# Substitutions in a minibinder against a Halomonas AIG2-like protein

The starting design is a 63-residue minibinder with two helices and a C-terminal tail, modelled against a gamma-glutamylcyclotransferase AIG2-like domain-containing protein from Halomonas.

Target sequence: MSWYFAYGSNMNEARVHARIGAVRRAVPGVLEGYCLSFNKASQVAGVAHANVVPCVGQRVEGALFELNAEDQILAMDPFEGYPVEYNRHWLPINVDTDVVSAWVYIATAGRVADALKPAREYLDHLLAGEAFLSSDYHRQLAAVEVVDGLDDTALLRLGLSRQSPR

Starting binder: SSYEEAERTKRTLPKIFELILRAIAAVQKQGPGGRNDRIVAGLEAMLMAVYELMKANDVDFDA

Co-folded model of the target and the binder:
């Protein structure tokens, strides 16, 4: 059975269920040797989505989903713009003292840009995954600088709403 | 309304994209060959067209 590691908006379980349907279970996981970065360009100027970049000695916390079938990951690919926007990589994820291999979406080089910030409404999806995060990681995430005040047109283009997740 | 039609399109295009991915996988499972390679190439062109339609219909892509 395959696994999927979410470090971005898909830490919101309701978002995952809406996108690909039911998963078997969800547990906290850690991707070692990477940093979370909001450097994946969205369709709205100045606004980024989450990415992970190699980062010696650092780690990314997130939600690790056990999928219902080996091919369930194909249902997520369209939401990631695979293979143009993100590609997916088979990487080791730490679960307590164990390691499992999981799919991890990483932005393609052509979609990475500097000086971008996430929308507040996008960050709210990550924060909805609080149950998968340590207190310190969640606190640091909540302090990330965001783009506020996006209008309804911009939010619709990003697939976001003003309403809090869950 | 135009908002309801736009939302239906946003829900439908990812499903079409996934079906094309599944078709590619099914053809590749049959093994390499000139006919199968041409079918996969055609399906990949269709996949790219759906990706462009998703962008044109304000579907964004996030992790």
């Amino acid at each position: 059975m395959s696994w999927y590691f979410a470090y971005g908006s898909n830490m919101n379980e309701a978002r995952v269920h809406a996108r690909i349907g039911a998963v078997r279970r969800a547990v906290p996981g850690v991707l070692e040797g990477y940093c979370l970065s909001f450097n994946k360009a969205s369709q709205v100027a100045g606004v980024a989505h989450a990415n992970v970049v190699p980062c010696v000695g650092q780690r990314v916390e997130g939600a690790l989903f056990e999928l219902n079938a080996e091919d369930q990951i194909l249902a997520m690919d369209p939401f990631e713009g695979y293979p143009v926007e993100y590609n997916r990589h088979w990487l080791p994820i730490n679960v307590d003292t164990d390691v499992v291999s999981a799919w991890v979406y990483i932005a393609t080089a052509g979609r990475v840009a500097d000086a971008l910030k996430p929308a507040r409404e996008y960050l709210d999806h990550l924060l909805a995954g609080e149950a998968f995060l340590s207190s310190d990681y969640h606190r640091q995430l909540a302090a990330v600088e965001v783009v506020d005040g996006l209008d309804d047109t911009a939010l619709l283009r990003l697939g976001l709403s003003r309403q809090s997740p869950r | 309304s135009s908002y309801e039609e736009a939302e239906r399109t946003k829900r439908t295009l990812p499903k079409i994209f996934e079906l094309i991915l599944r078709a590619i996988a099914a053809v590749q499972k049959q093994g390499p060959g000139g006919r199968n390679d041409r079918i996969v190439a055609g399906l990949e062109a269709m996949l790219m067209a759906v990706y462009e339609l998703m962008k044109a219909n304000d579907v964004d892509f996030d992790a």

Helix 1 lies along target residues D71 to Y82, and helix 2 meets target P78, V84 and E85. The tail, binder D58 to A63, reaches among target S9, R15, K40, Q43, H49 and Y122. All structures and effects described here are computed, and none has been confirmed by experiment.

Each variant is compared with the reference, the best design so far, which is initially the starting design. Substitutions are always in the binder.

## Y51I and D60L

Y51, in helix 2, rests against target V84 and E85 and hydrogen-bonds to E85. D60, in the tail, hydrogen-bonds to target H49 and the Q43 backbone. Predicted binding is greatly reduced. I51 keeps only V84, while L60 touches target H49, L158 and G159 without hydrogen bonding. Lost polar contacts or a poor fit of leucine could be responsible, but the substitutions cannot be separated.

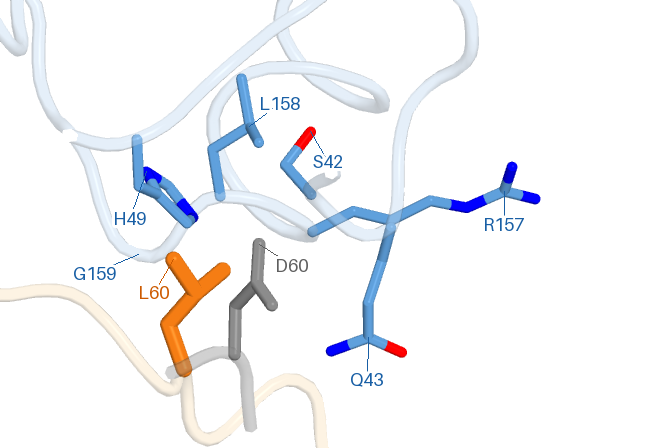
D60L near target Q43, H49 and L158, with the old side chain gray, the new one orange and target residues blue. Dashes in these pictures mark polar contacts in a single prediction; the description keeps to bonds found in a majority of the models.

## F17L and V59A

F17, in helix 1, lies against target P78, and tail residue V59 bonds to target Q43 through its backbone. The variant is predicted to bind more weakly. Both contacts persist, although binder P14 loses target P78 and binder Y51 shifts from target V84 to Y82. Smaller side chains may support the interface less well.

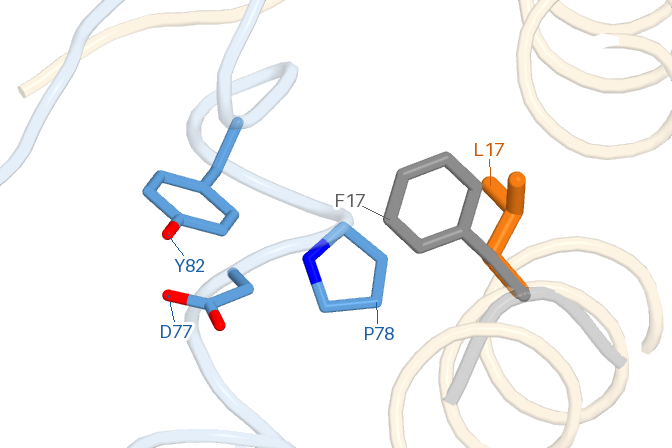
F17L with target D77, P78 and Y82.

## D60Y

Here the aspartate that bonds to target Q43 and H49 is replaced alone. The substitution is predicted to be deleterious. Y60 lies against target L158 and G159, and neighbouring F61 trades its backbone bond to target K40 for one to H49. The large ring probably disturbs the seating of the tail.

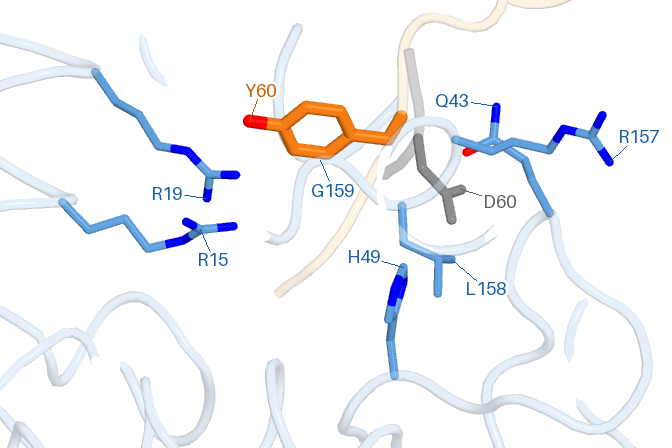
D60Y with target Q43, H49, L158 and G159.

## F17Y and L21A

In helix 1, F17 touches target P78, and L21 touches target D77 and Y82. Predicted binding is unchanged. The Y17 hydroxyl adds a hydrogen bond to the target Y82 backbone, while A21 only grazes target L74. A gain may offset a loss, or both changes may matter little.

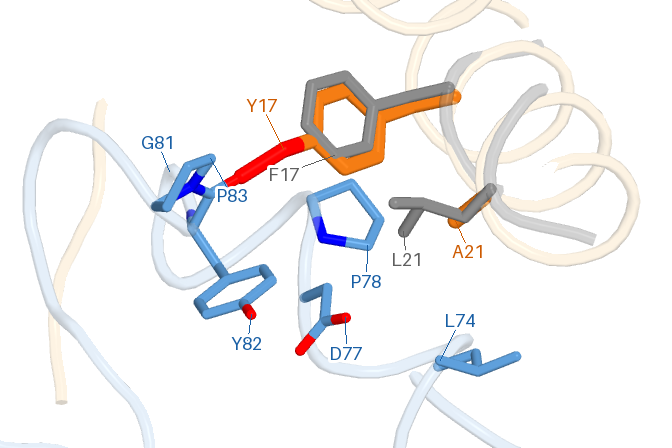
F17Y and L21A with target L74, D77, P78 and Y82.

## R22E and F61S

R22, in helix 1, forms a salt bridge with target D71 and touches L74. Tail residue F61 nestles against target F79, E80, G81 and E85. This variant is far less likely to bind, by the model. It cannot be placed reliably on the target, so its contacts are unknown. Glutamate could be repelled by D71, and serine gives up the aromatic packing; either might account for the result.

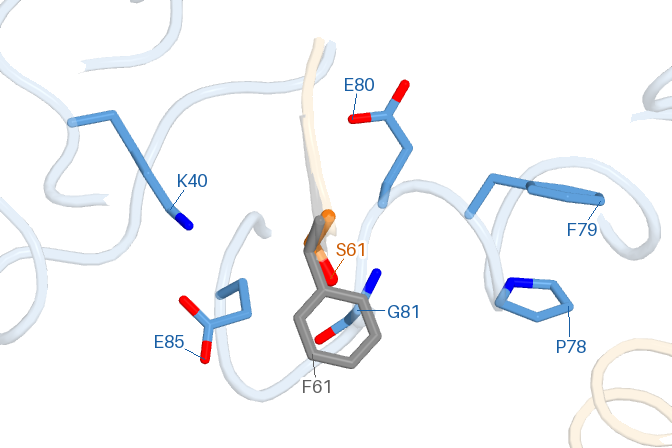
F61S with target K40, F79, E80, G81 and E85.

## L21F and R22Y

L21 sits against target D77 and Y82, next to the salt bridge between R22 and target D71. Predicted affinity is much lower. F21 keeps the leucine's partners, while Y22 touches target D71 and L74 but loses the polar bonds. The missing charge pair, crowding by adjacent rings, or both may explain the drop.

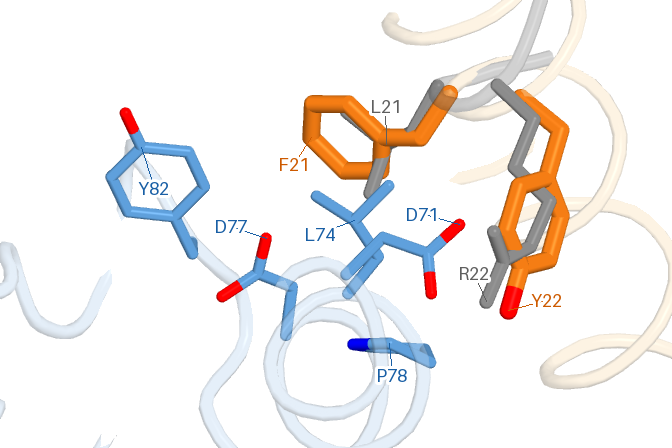
L21F and R22Y with target D71, L74, D77 and Y82.

## E18D and L21F

E18 leans on target L74 and A75, one helical turn from L21 and its partners, target D77 and Y82. The pair is predicted to be strongly deleterious, and no dependable bound arrangement emerges. Both variants containing F21 fare badly, suggesting limited room there, although the shorter, less helix-friendly aspartate could also contribute.

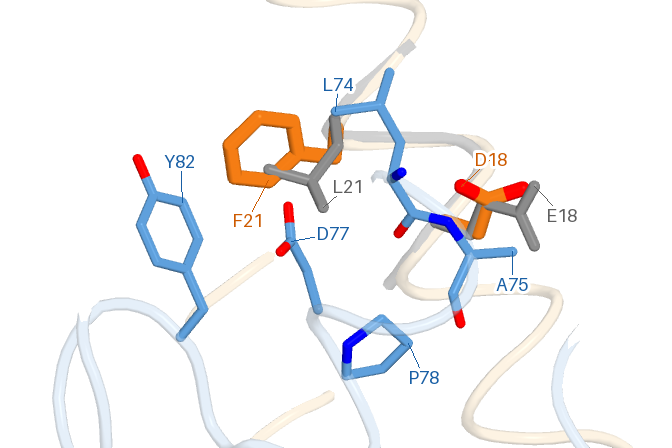
L21F and E18D with target L74, A75, D77 and Y82.

## D58S

D58, at the start of the tail, forms a salt bridge with target R157. The substitution is predicted to be neutral. S58 only brushes target L156 and R157, so the bridge appears to contribute little.

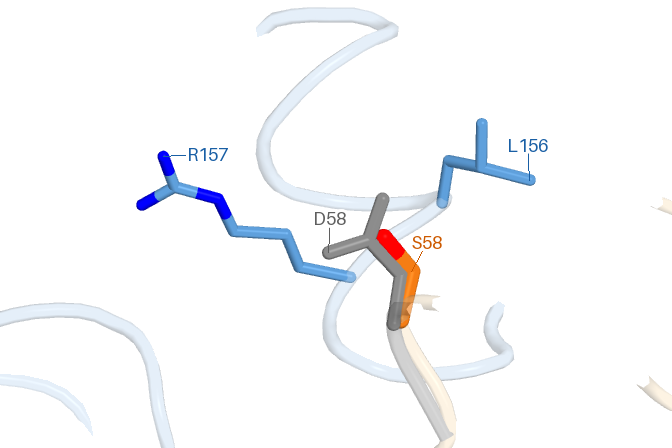
D58S with target L156 and R157.

## D58H

The same partner of target R157 now becomes histidine. Predicted binding is again unchanged. H58 rests against target L156 and R157 without a salt bridge, consistent with a position that tolerates different sizes and charges.

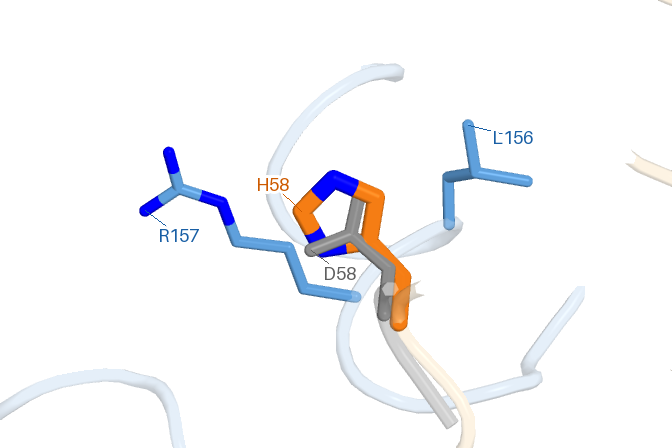
D58H with target L156 and R157.

## F17Y and L47R

F17 contacts target P78, whereas L47, in helix 2, has no consistent partner on the target. The variant is predicted to bind more tightly and becomes the reference. Y17 keeps P78, adds contact with target Y82 and hydrogen-bonds to its backbone, while R47 reaches target P83. Both plausibly extend the interface along this target loop, but neither is tested alone.

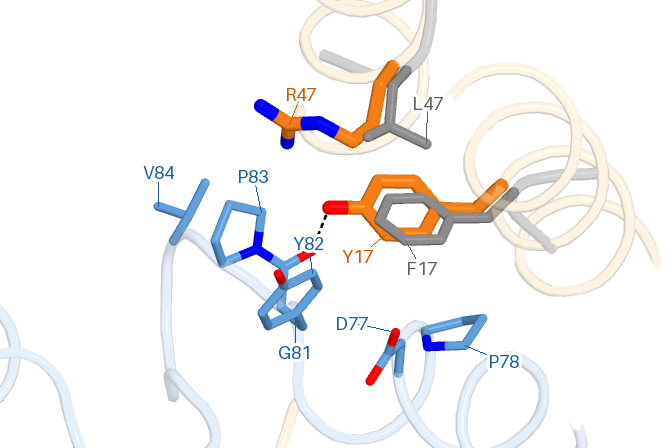
F17Y and L47R with target P78, Y82 and P83.

## P14R

In the new reference, P14 in helix 1 makes only glancing contact with target P78 and F79. Predicted binding is improved, and R14 is carried forward with Y17 and R47. The arginine lies against both target residues. Elsewhere, binder Y3 meets target L156 and binder Y51 bonds to target R111, although binder K55 now approaches that like charge. The long side chain probably fills space better, and removing proline may regularize the helix.

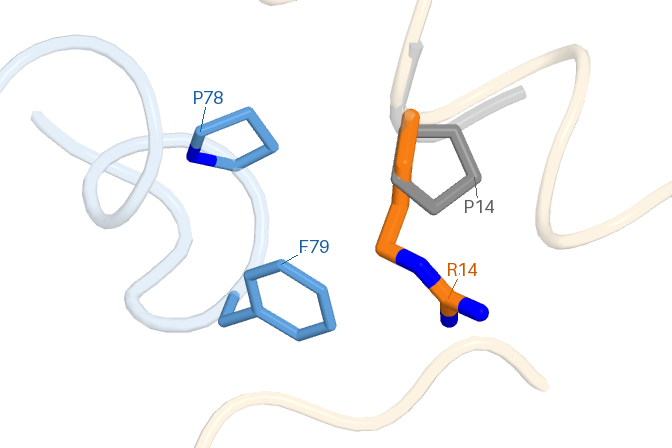
P14R with target P78 and F79.

## K55Y and V59I

K55, in helix 2, lies near the positive charge of target R111, and the V59 backbone bonds to target Q43. Predicted affinity is about the same. Y55 touches Q43 and I59 keeps the backbone bond, while binder A63 loses its bond to target E80. Any relief of repulsion appears small or is offset.

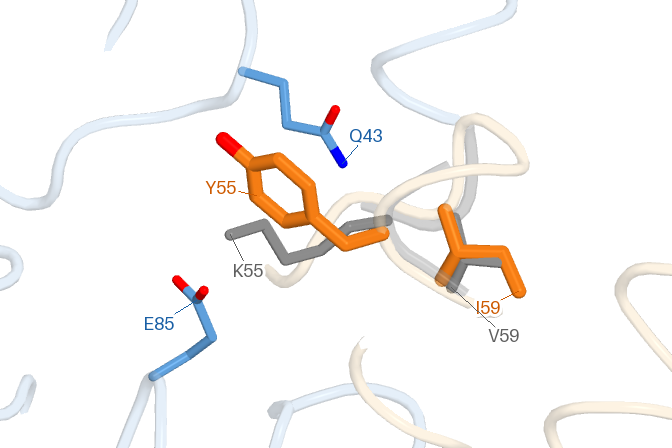
K55Y and V59I with target Q43 and E85.

## F61Y

The F61 ring sits against target F79, E80, G81 and E85, with its backbone bonded to K40. The variant is less likely to bind, by the model. Y61 keeps all these contacts, so they do not explain the loss. The site may lack room or a bonding partner for the hydroxyl.

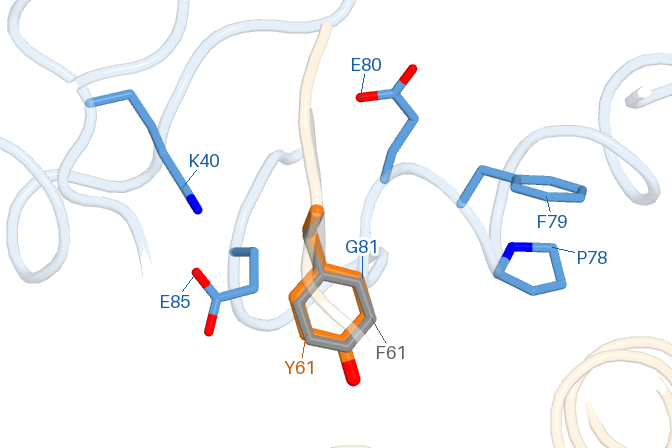
F61Y with target K40, F79, E80, G81 and E85.

## D60P

D60 hydrogen-bonds to target Q43 and H49 and touches L158. Proline is predicted to be neutral. P60 retains only the L158 contact, so the hydrogen bonds look dispensable in this reference. The earlier losses with tyrosine and, less certainly, leucine may instead reflect bulk or tail shape.

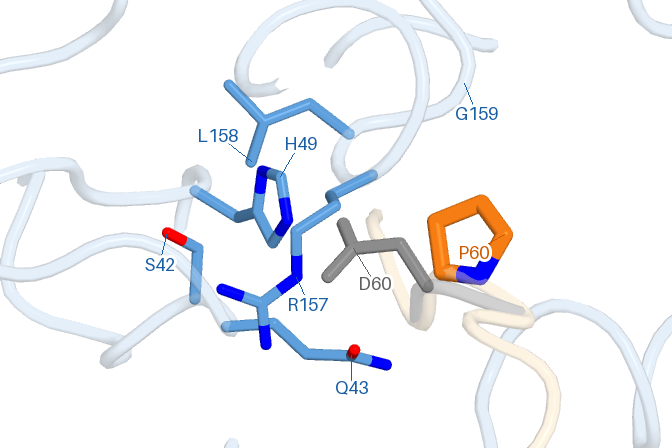
D60P with target Q43, H49 and L158.

## L21I

L21 still rests on target D77 and Y82. Predicted binding is essentially unchanged. I21 keeps D77 and exchanges Y82 for target L74, which binder E18 no longer touches. A side chain of equal size seems to fit despite different branching.

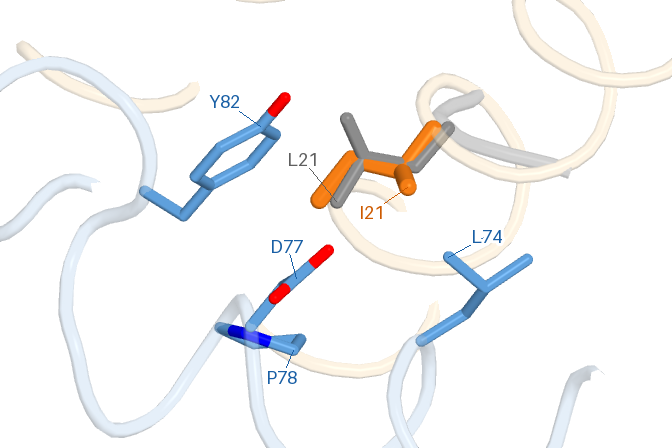
L21I with target L74, D77 and Y82.

## L21N

The leucine beside target D77 and Y82 is replaced by a polar residue of similar size. Predicted affinity is comparable to that of the reference. N21 hydrogen-bonds to D77, while binder R22 loses its bond to the target D71 backbone. Position 21 apparently need not be hydrophobic.

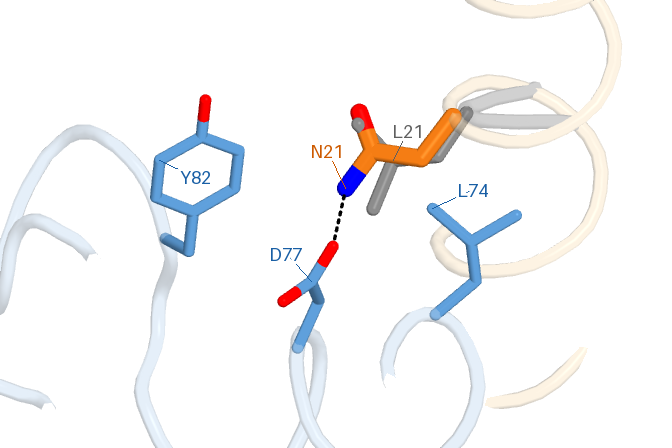
L21N with target L74, D77 and Y82.

## D62Q

Tail residue D62 forms salt bridges with target R15 and R19, hydrogen-bonds to S9 and touches H49 and Y122. The substitution is predicted to be neutral. Q62 loses the salt bridges and the S9 bond, but hydrogen-bonds to R15 and the target L158 backbone. It also keeps H49, Y122 and a backbone bond to target F79. These contacts may compensate for the missing charge.

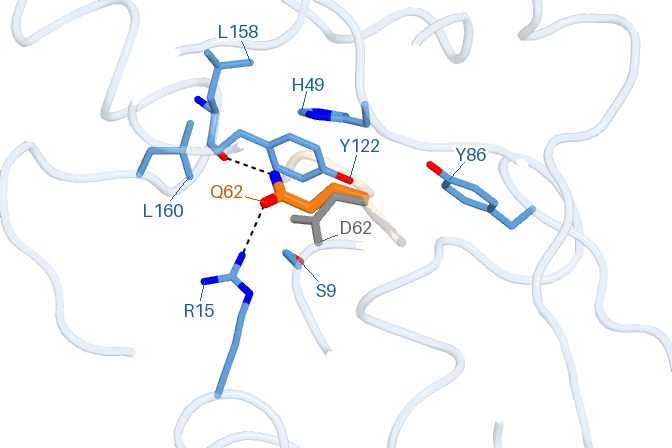
D62Q with target S9, R15, H49, Y122 and L158.

## The final design

The best design overall carries P14R, F17Y and L47R. Its interface is modelled with confidence, and it is predicted to bind much more tightly than the starting design.

Final binder: SSYEEAERTKRTLRKIYELILRAIAAVQKQGPGGRNDRIVAGLEAMRMAVYELMKANDVDFDA

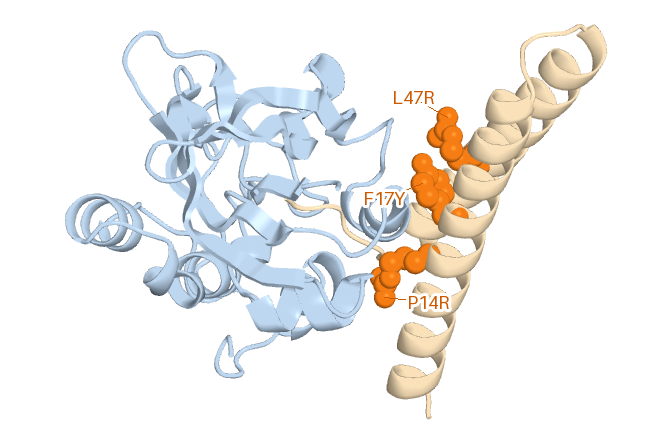
The final complex, with the target pale blue, the binder pale orange and side chains that differ from the start as orange spheres.

## What the predictions favor on this target

The predictions favor fuller coverage of target P78 to P83. At binder position 14, arginine is preferred to proline against target P78 and F79. Tyrosine at 17, bonded to the target Y82 backbone, and arginine at 47, against target P83, are favored as a pair.

In the tail, the predictions favor phenylalanine at binder position 61, where even an added hydroxyl is unfavorable. Binder A63, with backbone bonds to target S9, E80, Y86 and Y122, may also anchor the tail but is never varied. Binder R22 opposite target D71, Y51 beside target E85 and E18 against target L74 and A75 are worth retaining, although the evidence comes only from paired substitutions.

Other binder positions are more permissive: 58 accepts serine or histidine, 60 proline, 62 glutamine, and 21 isoleucine or asparagine. The predictions argue against tyrosine at 60 and against shrinking 17 and 59 together. With less certainty, they also disfavor leucine at 60 and phenylalanine at 21.